An arginine stands out among the methionines on the strands of PCu(A)C, a copper chaperone from Pseudovibrio. Together with neighbouring loops that carry lysines, these strands form the site for a 68-residue helical minibinder. All structures and binding outcomes here are computational predictions, and none has been measured.

Target sequence: MKKITRTLALGLGLALAGTAAIAGDMHKNMGDVKLGDITLSKAWSRATPPKAKGGGAFVTIHNGGTSDAHLIAAQSDLAKRTEIHEMKVADGVMTMRQMKDGLIIPAGETLELKPGSYHIMFMGLNAPLKQGEMLDVTLQFEKAGSAELKIPVMKMGAKSGAHHHHGH

Starting binder: PMTKEELLKLFQEKPDEAFKVAIELVEEHPDEELEKMLEEIKEKLADNEIIMMMQMYLLDMLEEKMAQ

Computed backbone of the complex, before any changes:
Amino acid sequence: MKKITRTLALGLGLALAGTAAIAGDMHKNMGDVKLGDITLSKAWSRATPPKAKGGGAFVTIHNGGTSDAHLIAAQSDLAKRTEIHEMKVADGVMTMRQMKDGLIIPAGETLELKPGSYHIMFMGLNAPLKQGEMLDVTLQFEKAGSAELKIPVMKMGAKSGAHHHHGH
Amino acid sequence: PMTKEELLKLFQEKPDEAFKVAIELVEEHPDEELEKMLEEIKEKLADNEIIMMMQMYLLDMLEEKMAQ
Repeated sequence: MKKITRTLALGLGLALAGTAAIAGDMHKNMGDVKLGDITLSKAWSRATPPKAKGGGAFVTIHNGGTSDAHLIAAQSDLAKRTEIHEMKVADGVMTMRQMKDGLIIPAGETLELKPGSYHIMFMGLNAPLKQGEMLDVTLQFEKAGSAELKIPVMKMGAKSGAHHHHGH
Repeated sequence: PMTKEELLKLFQEKPDEAFKVAIELVEEHPDEELEKMLEEIKEKLADNEIIMMMQMYLLDMLEEKMAQ
């Protein structure tokens, strides 16, 4: 059965339950981006110093499908190259590598791109990333196609937990 | 205890060694003074992508340690 039901993405303000939301950032991350059975959520990046040549962006990828999803590339006009990288730190040694074959997200699983792990890397930035900007980044999946993300630039030094002081 | 100038020089000359030293500092001295040191090193060496990523990792780790 091949019927493309065009479900217009209604800007519903209802966030999914079970995820702590930072009130100041909900408007910039108000909805997941859906691409077939893939859900892209919680996209963010950090401001960079004026001299920075590189920057990073992060996103959570859920594969709600029944087969593996294959993120094969990231693209942007922000830098000379936009790549998918892995950073590992073990026993005080940092290694970084480009994931030239991309990333596999097994059926039913979630992969979190985050600092110290997999991330989108901007190589040779055209300009510093400034807090409050929205970055245009395209993620390409082998079978599911392309998704366009608008990624908020958070303060320098931001991380997912920076705004979650909830009951100390 | 290493000074800011010593750590900055170590990042410039031997970044892998500097990273190990900085991890130990974050584990042993998770305080605001170290935070200021690492932020300044990040700004001064921001044109080196590897060193900038090292600093971002260290500052994330430090923030987690200070929140404990």

The binder's fourth helix lays M53, M54 and Y57 against the target's methionines and pairs D60 with the arginine, target R46. Each mutant is made from the incumbent, the best design so far.

## Mutant 1: positions 49 and 57

Judged against the incumbent, E49→N with Y57→M confers diminished predicted binding. Binder E49 originally touches target K53 and G54 and hydrogen-bonds to the G124 backbone, while binder Y57 covers target M87, V89 and G116. The mutant cannot be placed reliably, so neither edit can be singled out.

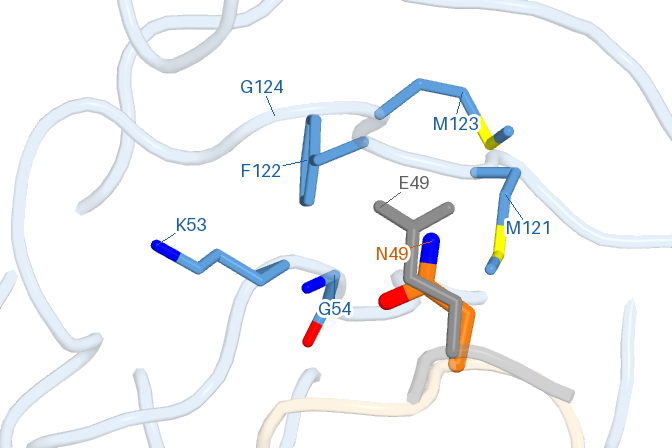
E49→N near target K53, G54 and G124, with the old side chain gray, the new one orange and target residues blue. In every panel, a dashed line is a polar contact in that particular model; a bond that most other predictions lack is treated as absent in the text.

## Mutant 2: position 49

The E49→W change is predicted to be neutral for binding. Tryptophan gives up the hydrogen bond and spreads over target G54, G55, G56, F58 and M121. The binder shifts, and its A46 and M52 lose touch with target A52. Gains and losses may cancel, and the incumbent stays.

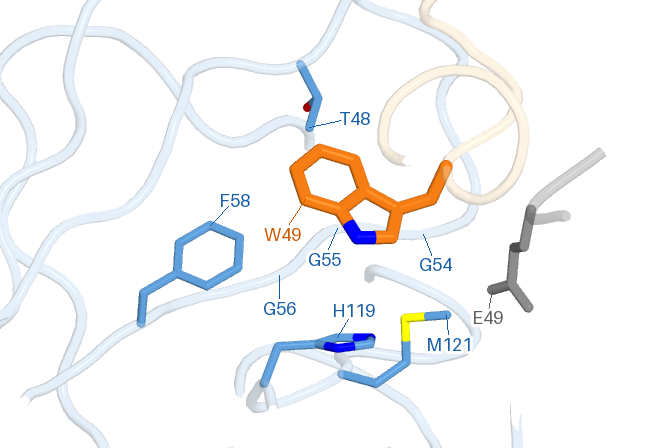
E49→W beside target G54, G55, G56, F58 and M121.

## Mutant 3: positions 20 and 49

The modelled interaction of the K20→I, E49→F mutant loses strength against the incumbent. The edits alter binder K20, which rests on target G92, and remove the hydrogen-bonding group at binder position 49. With no dependable structure, the cause remains open.

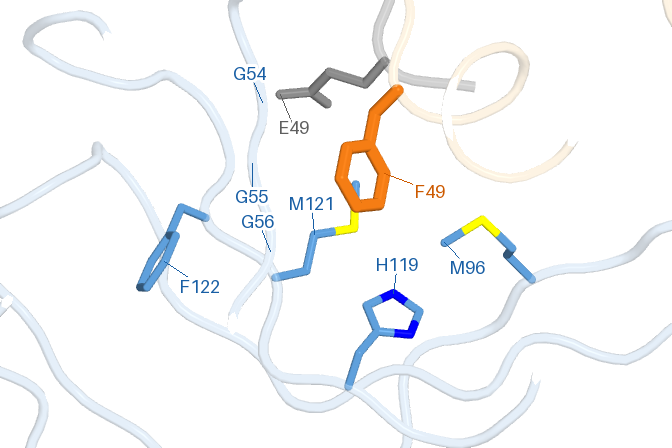
E49→F beside target G54, H119 and M121.

## Mutant 4: positions 47, 50 and 52

Compared with the incumbent, D47→E, I50→K and M52→L confer greatly diminished predicted binding. Binder D47 and I50 only graze the target, whereas M52 sits against target A52 and G54. Branched leucine might fit there less well than flexible methionine, but the new arrangement is uncertain and the edits are not separated.

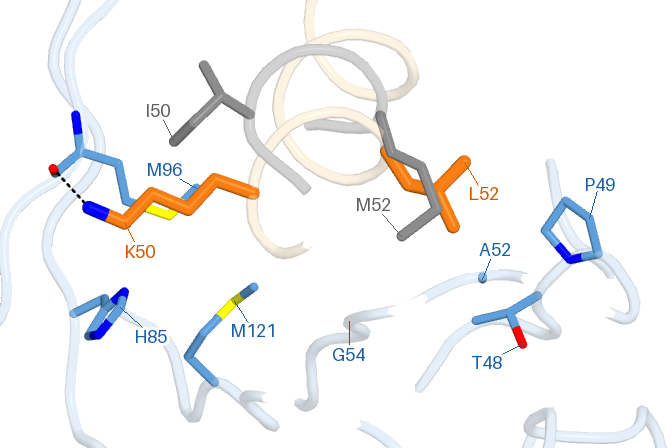
M52→L and I50→K with target P49, A52, G54 and M96.

## Mutant 5: positions 46, 49 and 63

The combination of A46→V, E49→D and E63→S hurts computed binding badly. Binder A46 nestles among target P49, K51 and A52, while binder E63 is peripheral. Valine may crowd the loop, or the shorter aspartate may miss target G124, though no trustworthy pose supports either idea.

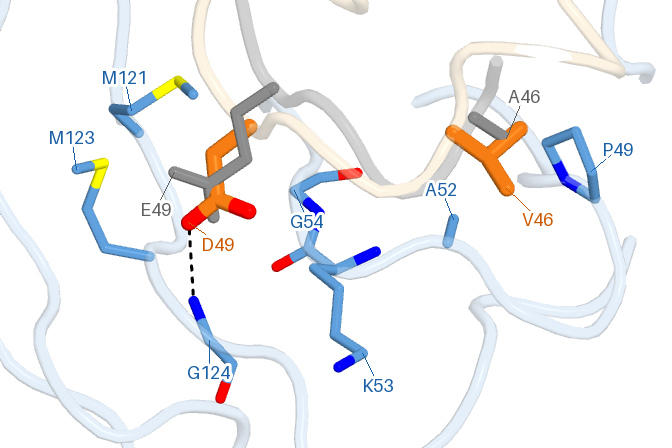
E49→D and A46→V with target P49, A52, K53 and G124.

## Mutant 6: position 23

The interaction made by the I23→V mutant keeps about the incumbent's predicted strength. The smaller side chain nearly withdraws from target G92, suggesting that this contact tolerates trimming. The edit is not carried forward.

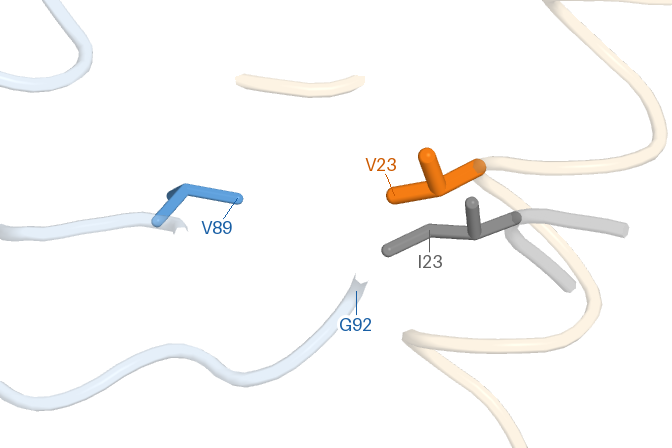
I23→V near target V89 and G92.

## Mutant 7: positions 53 and 67

Judged against the incumbent, M53→R with A67→L lowers expected binding. Arginine retains methionine's contacts with target M96 and M121 but loses H119, and the binder shifts. Binder position 67 makes no lasting contact in either form, so the likelier cost is a charge placed among nonpolar side chains.

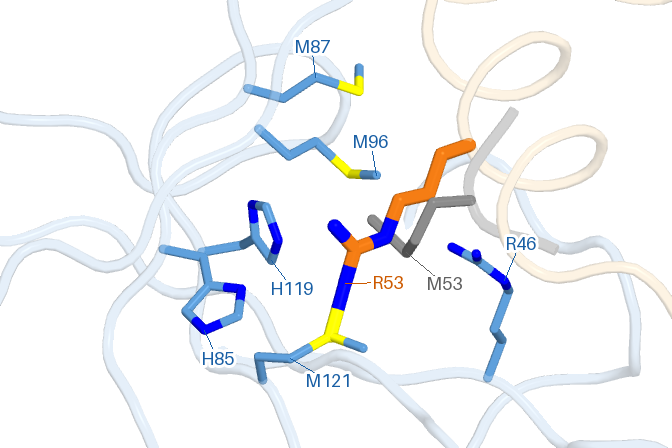
M53→R among target M96, H119 and M121.

## Mutant 8: positions 47 and 60

Together, D47→A and D60→L hurt predicted binding severely. Binder D47 merely brushes target K51 and K53, but binder D60 forms a salt bridge with target R46. Leucine cannot supply that charge pairing, a plausible cause, although the mutant's placement is unresolved.

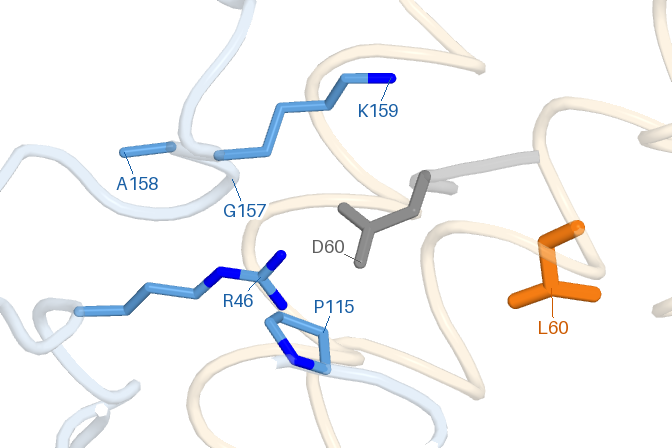
D60→L, laid onto the earlier design's pose, near target R46 and K159.

## Mutant 9: positions 23, 24 and 49

With I23→L, E24→Q and E49→I, the modelled interaction loses much of the incumbent's strength. Beforehand, binder I23 meets target G92, binder E49 bonds to target G124, and binder E24 has no regular partner. No reliable complex emerges to explain the loss.

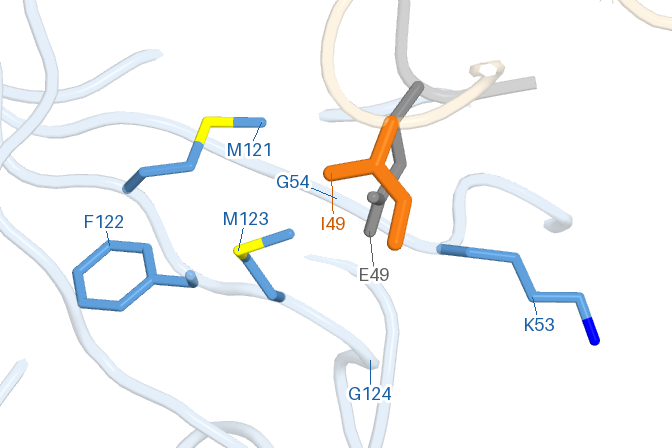
E49→I near target K53, G54 and G124.

## Mutant 10: position 49

Judged against the incumbent, E49→I alone confers improved predicted binding. Isoleucine surrenders the hydrogen bond to target G124, keeps G54 and reaches M121 and M123. Binder M53 also gains target M87, and binder M56 gains target F58. A compact nonpolar group seems to suit these methionines, where bulky tryptophan brings no net benefit.

This mutant becomes the incumbent. By comparison, the loss in mutant 9 points to I23→L, E24→Q or both.

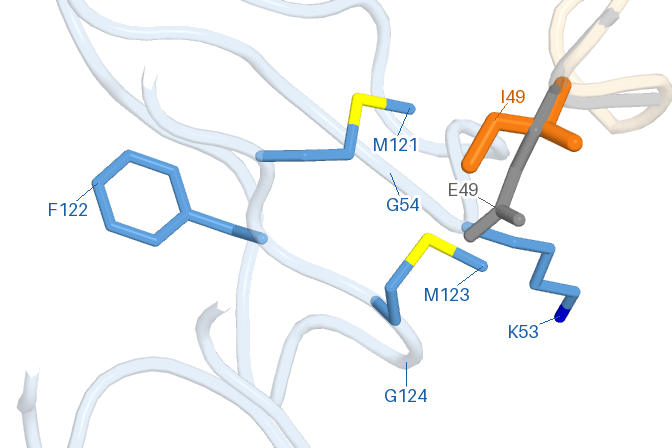
E49→I beside target G54, M121 and M123.

## Mutant 11: positions 27, 47 and 61

The set E27→K, D47→P and M61→R hurts computed binding greatly. Binder E27 and M61 have no consistent target contact, and D47 only skims target K51 and K53. These contacts do not explain the result, and the mutant's own are uncertain.

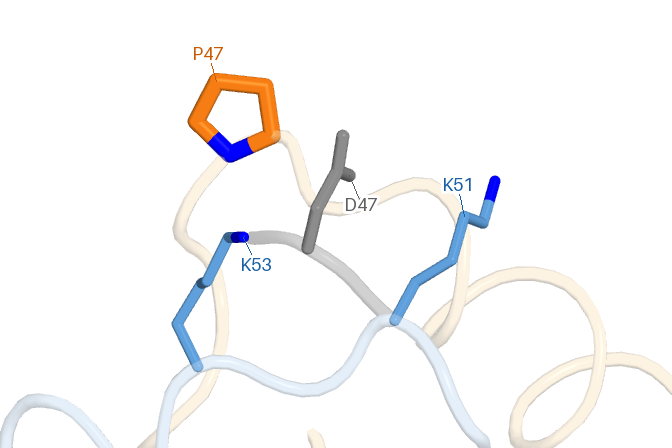
D47→P, laid onto the earlier design's pose, near target K51 and K53.

## Mutant 12: positions 49, 52 and 53

The interaction made by the I49→Q, M52→H, M53→L mutant is predicted to be far weaker than the incumbent's. Binder I49 and M53 lie against the target's methionines, and binder M52 against target T48, P49 and A52. Making this patch more polar while reshaping it probably spoils the fit, but no credible pose shows how.

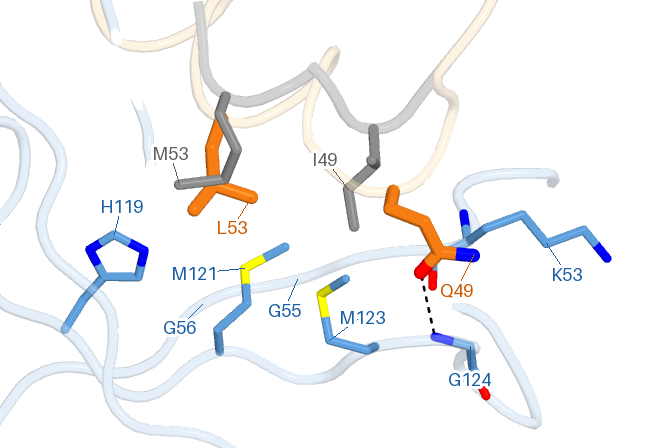
M53→L and I49→Q with target H119, M121 and M123.

## Mutant 13: positions 42, 50 and 56

Set against the incumbent, K42→R, I50→K and M56→E confer greatly improved predicted binding. Binder E56 keeps methionine's contact with target F58, adds P115 and forms a salt bridge with R46, which binder D60 relinquishes. Binder K50 leans on target M94, which isoleucine hardly reached. Binder R42 exchanges lysine's contacts with target P49 and M156 for a hydrogen bond to the A47 backbone, at the price of approaching the like-charged R46.

Elsewhere, binder E39 and K44 gain hydrogen bonds to target G157 and K51, respectively. The new salt bridge is an attractive explanation, but no edit is isolated. All three pass into the new incumbent.

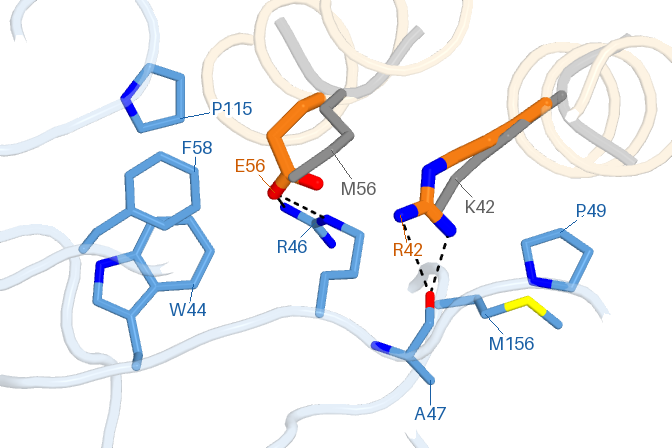
K42→R and M56→E around target R46, A47, F58 and P115.

## Mutant 14: positions 47 and 52

Pairing D47→P with M52→D hurts expected binding sharply. In the incumbent, binder D47 is marginal, while M52 rests against target T48 and P49. Aspartate is shorter and costly to strip of water, so it may suit that surface poorly. The mutant has no well-defined placement.

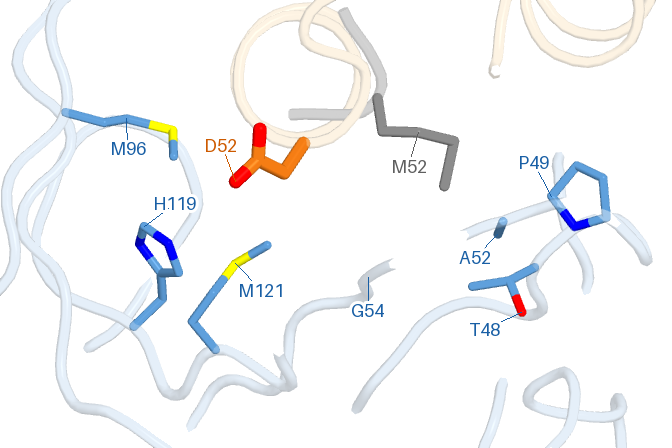
M52→D, laid onto the earlier design's pose, near target T48, P49 and A52.

## Mutant 15: position 47

With D47→P alone, the modelled interaction roughly keeps the incumbent's strength. Proline still grazes target K53, while binder K44 and A46 lose their contacts with target K51 at little apparent cost. This implicates M52→D in mutant 14. The incumbent retains D47.

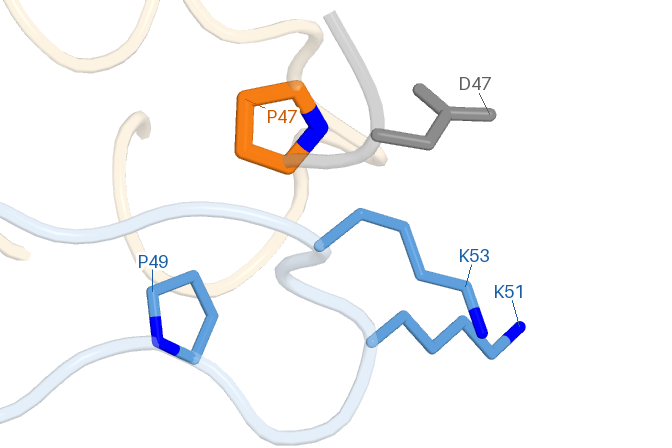
D47→P near target P49, K51 and K53.

## Mutant 16: positions 35 and 39

Judged against the incumbent, E35→K and E39→K confer improved predicted binding. The glutamates hydrogen-bond to the backbones of target A158 and G157, respectively, yet neither lysine holds a contact. Instead the binder shifts: its R42 leaves target R46 and A47, its D60 regains the salt bridge with target R46, and its M52 and Y57 reach target A52 and M94. The benefit may therefore be indirect, through better charge pairing around the target arginine. Both edits are kept.

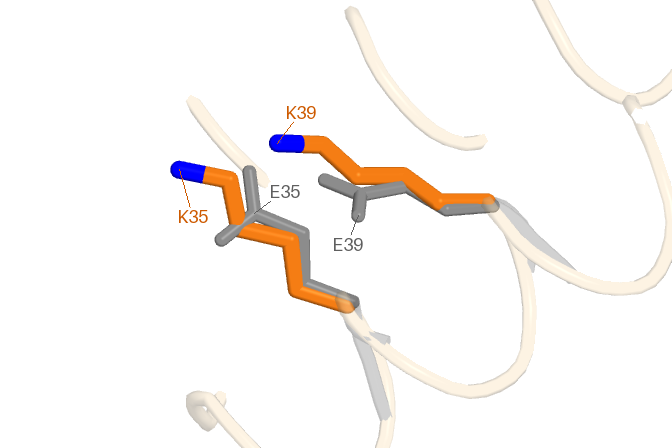
E35→K and E39→K, with the old binder laid onto the new pose and no target residue close enough to be drawn.

## What the predictions favor

Mutant 16 is the best design overall, with far better predicted binding than the start. It carries E35→K, E39→K, K42→R, E49→I, I50→K and M56→E.

Final binder: PMTKEELLKLFQEKPDEAFKVAIELVEEHPDEELKKMLKEIREKLADNIKIMMMQEYLLDMLEEKMAQ

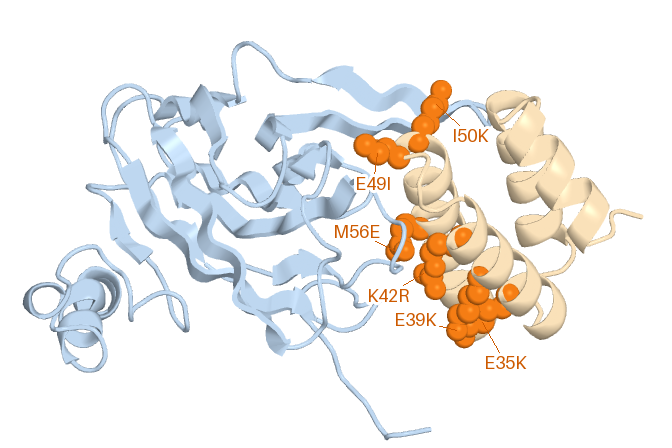
The final complex, with the target pale blue, the binder pale orange and side chains that differ from the start as orange spheres.

The predictions favor a nonpolar helix face bordered by acidic residues. On the binder, that means isoleucine at 49 against target G54 and M123, methionine at 52 against target P49 and A52, and methionine at 53 against target M96 and M121. Binder F19, M54 and Y57 extend this face around target M94, though none is tested alone. At the border, binder E56 and D60 both pair with target R46, and binder E63 with target K159.

Binder positions 35 and 39 fare better as a pair of lysines, even without direct contacts, while valine at 23 and proline at 47 are each tolerated. The changes to avoid, inferred from mutants with several edits, are placing a charge at binder position 52 or 53, making the nonpolar face more polar, and leaving target R46 without an acidic partner.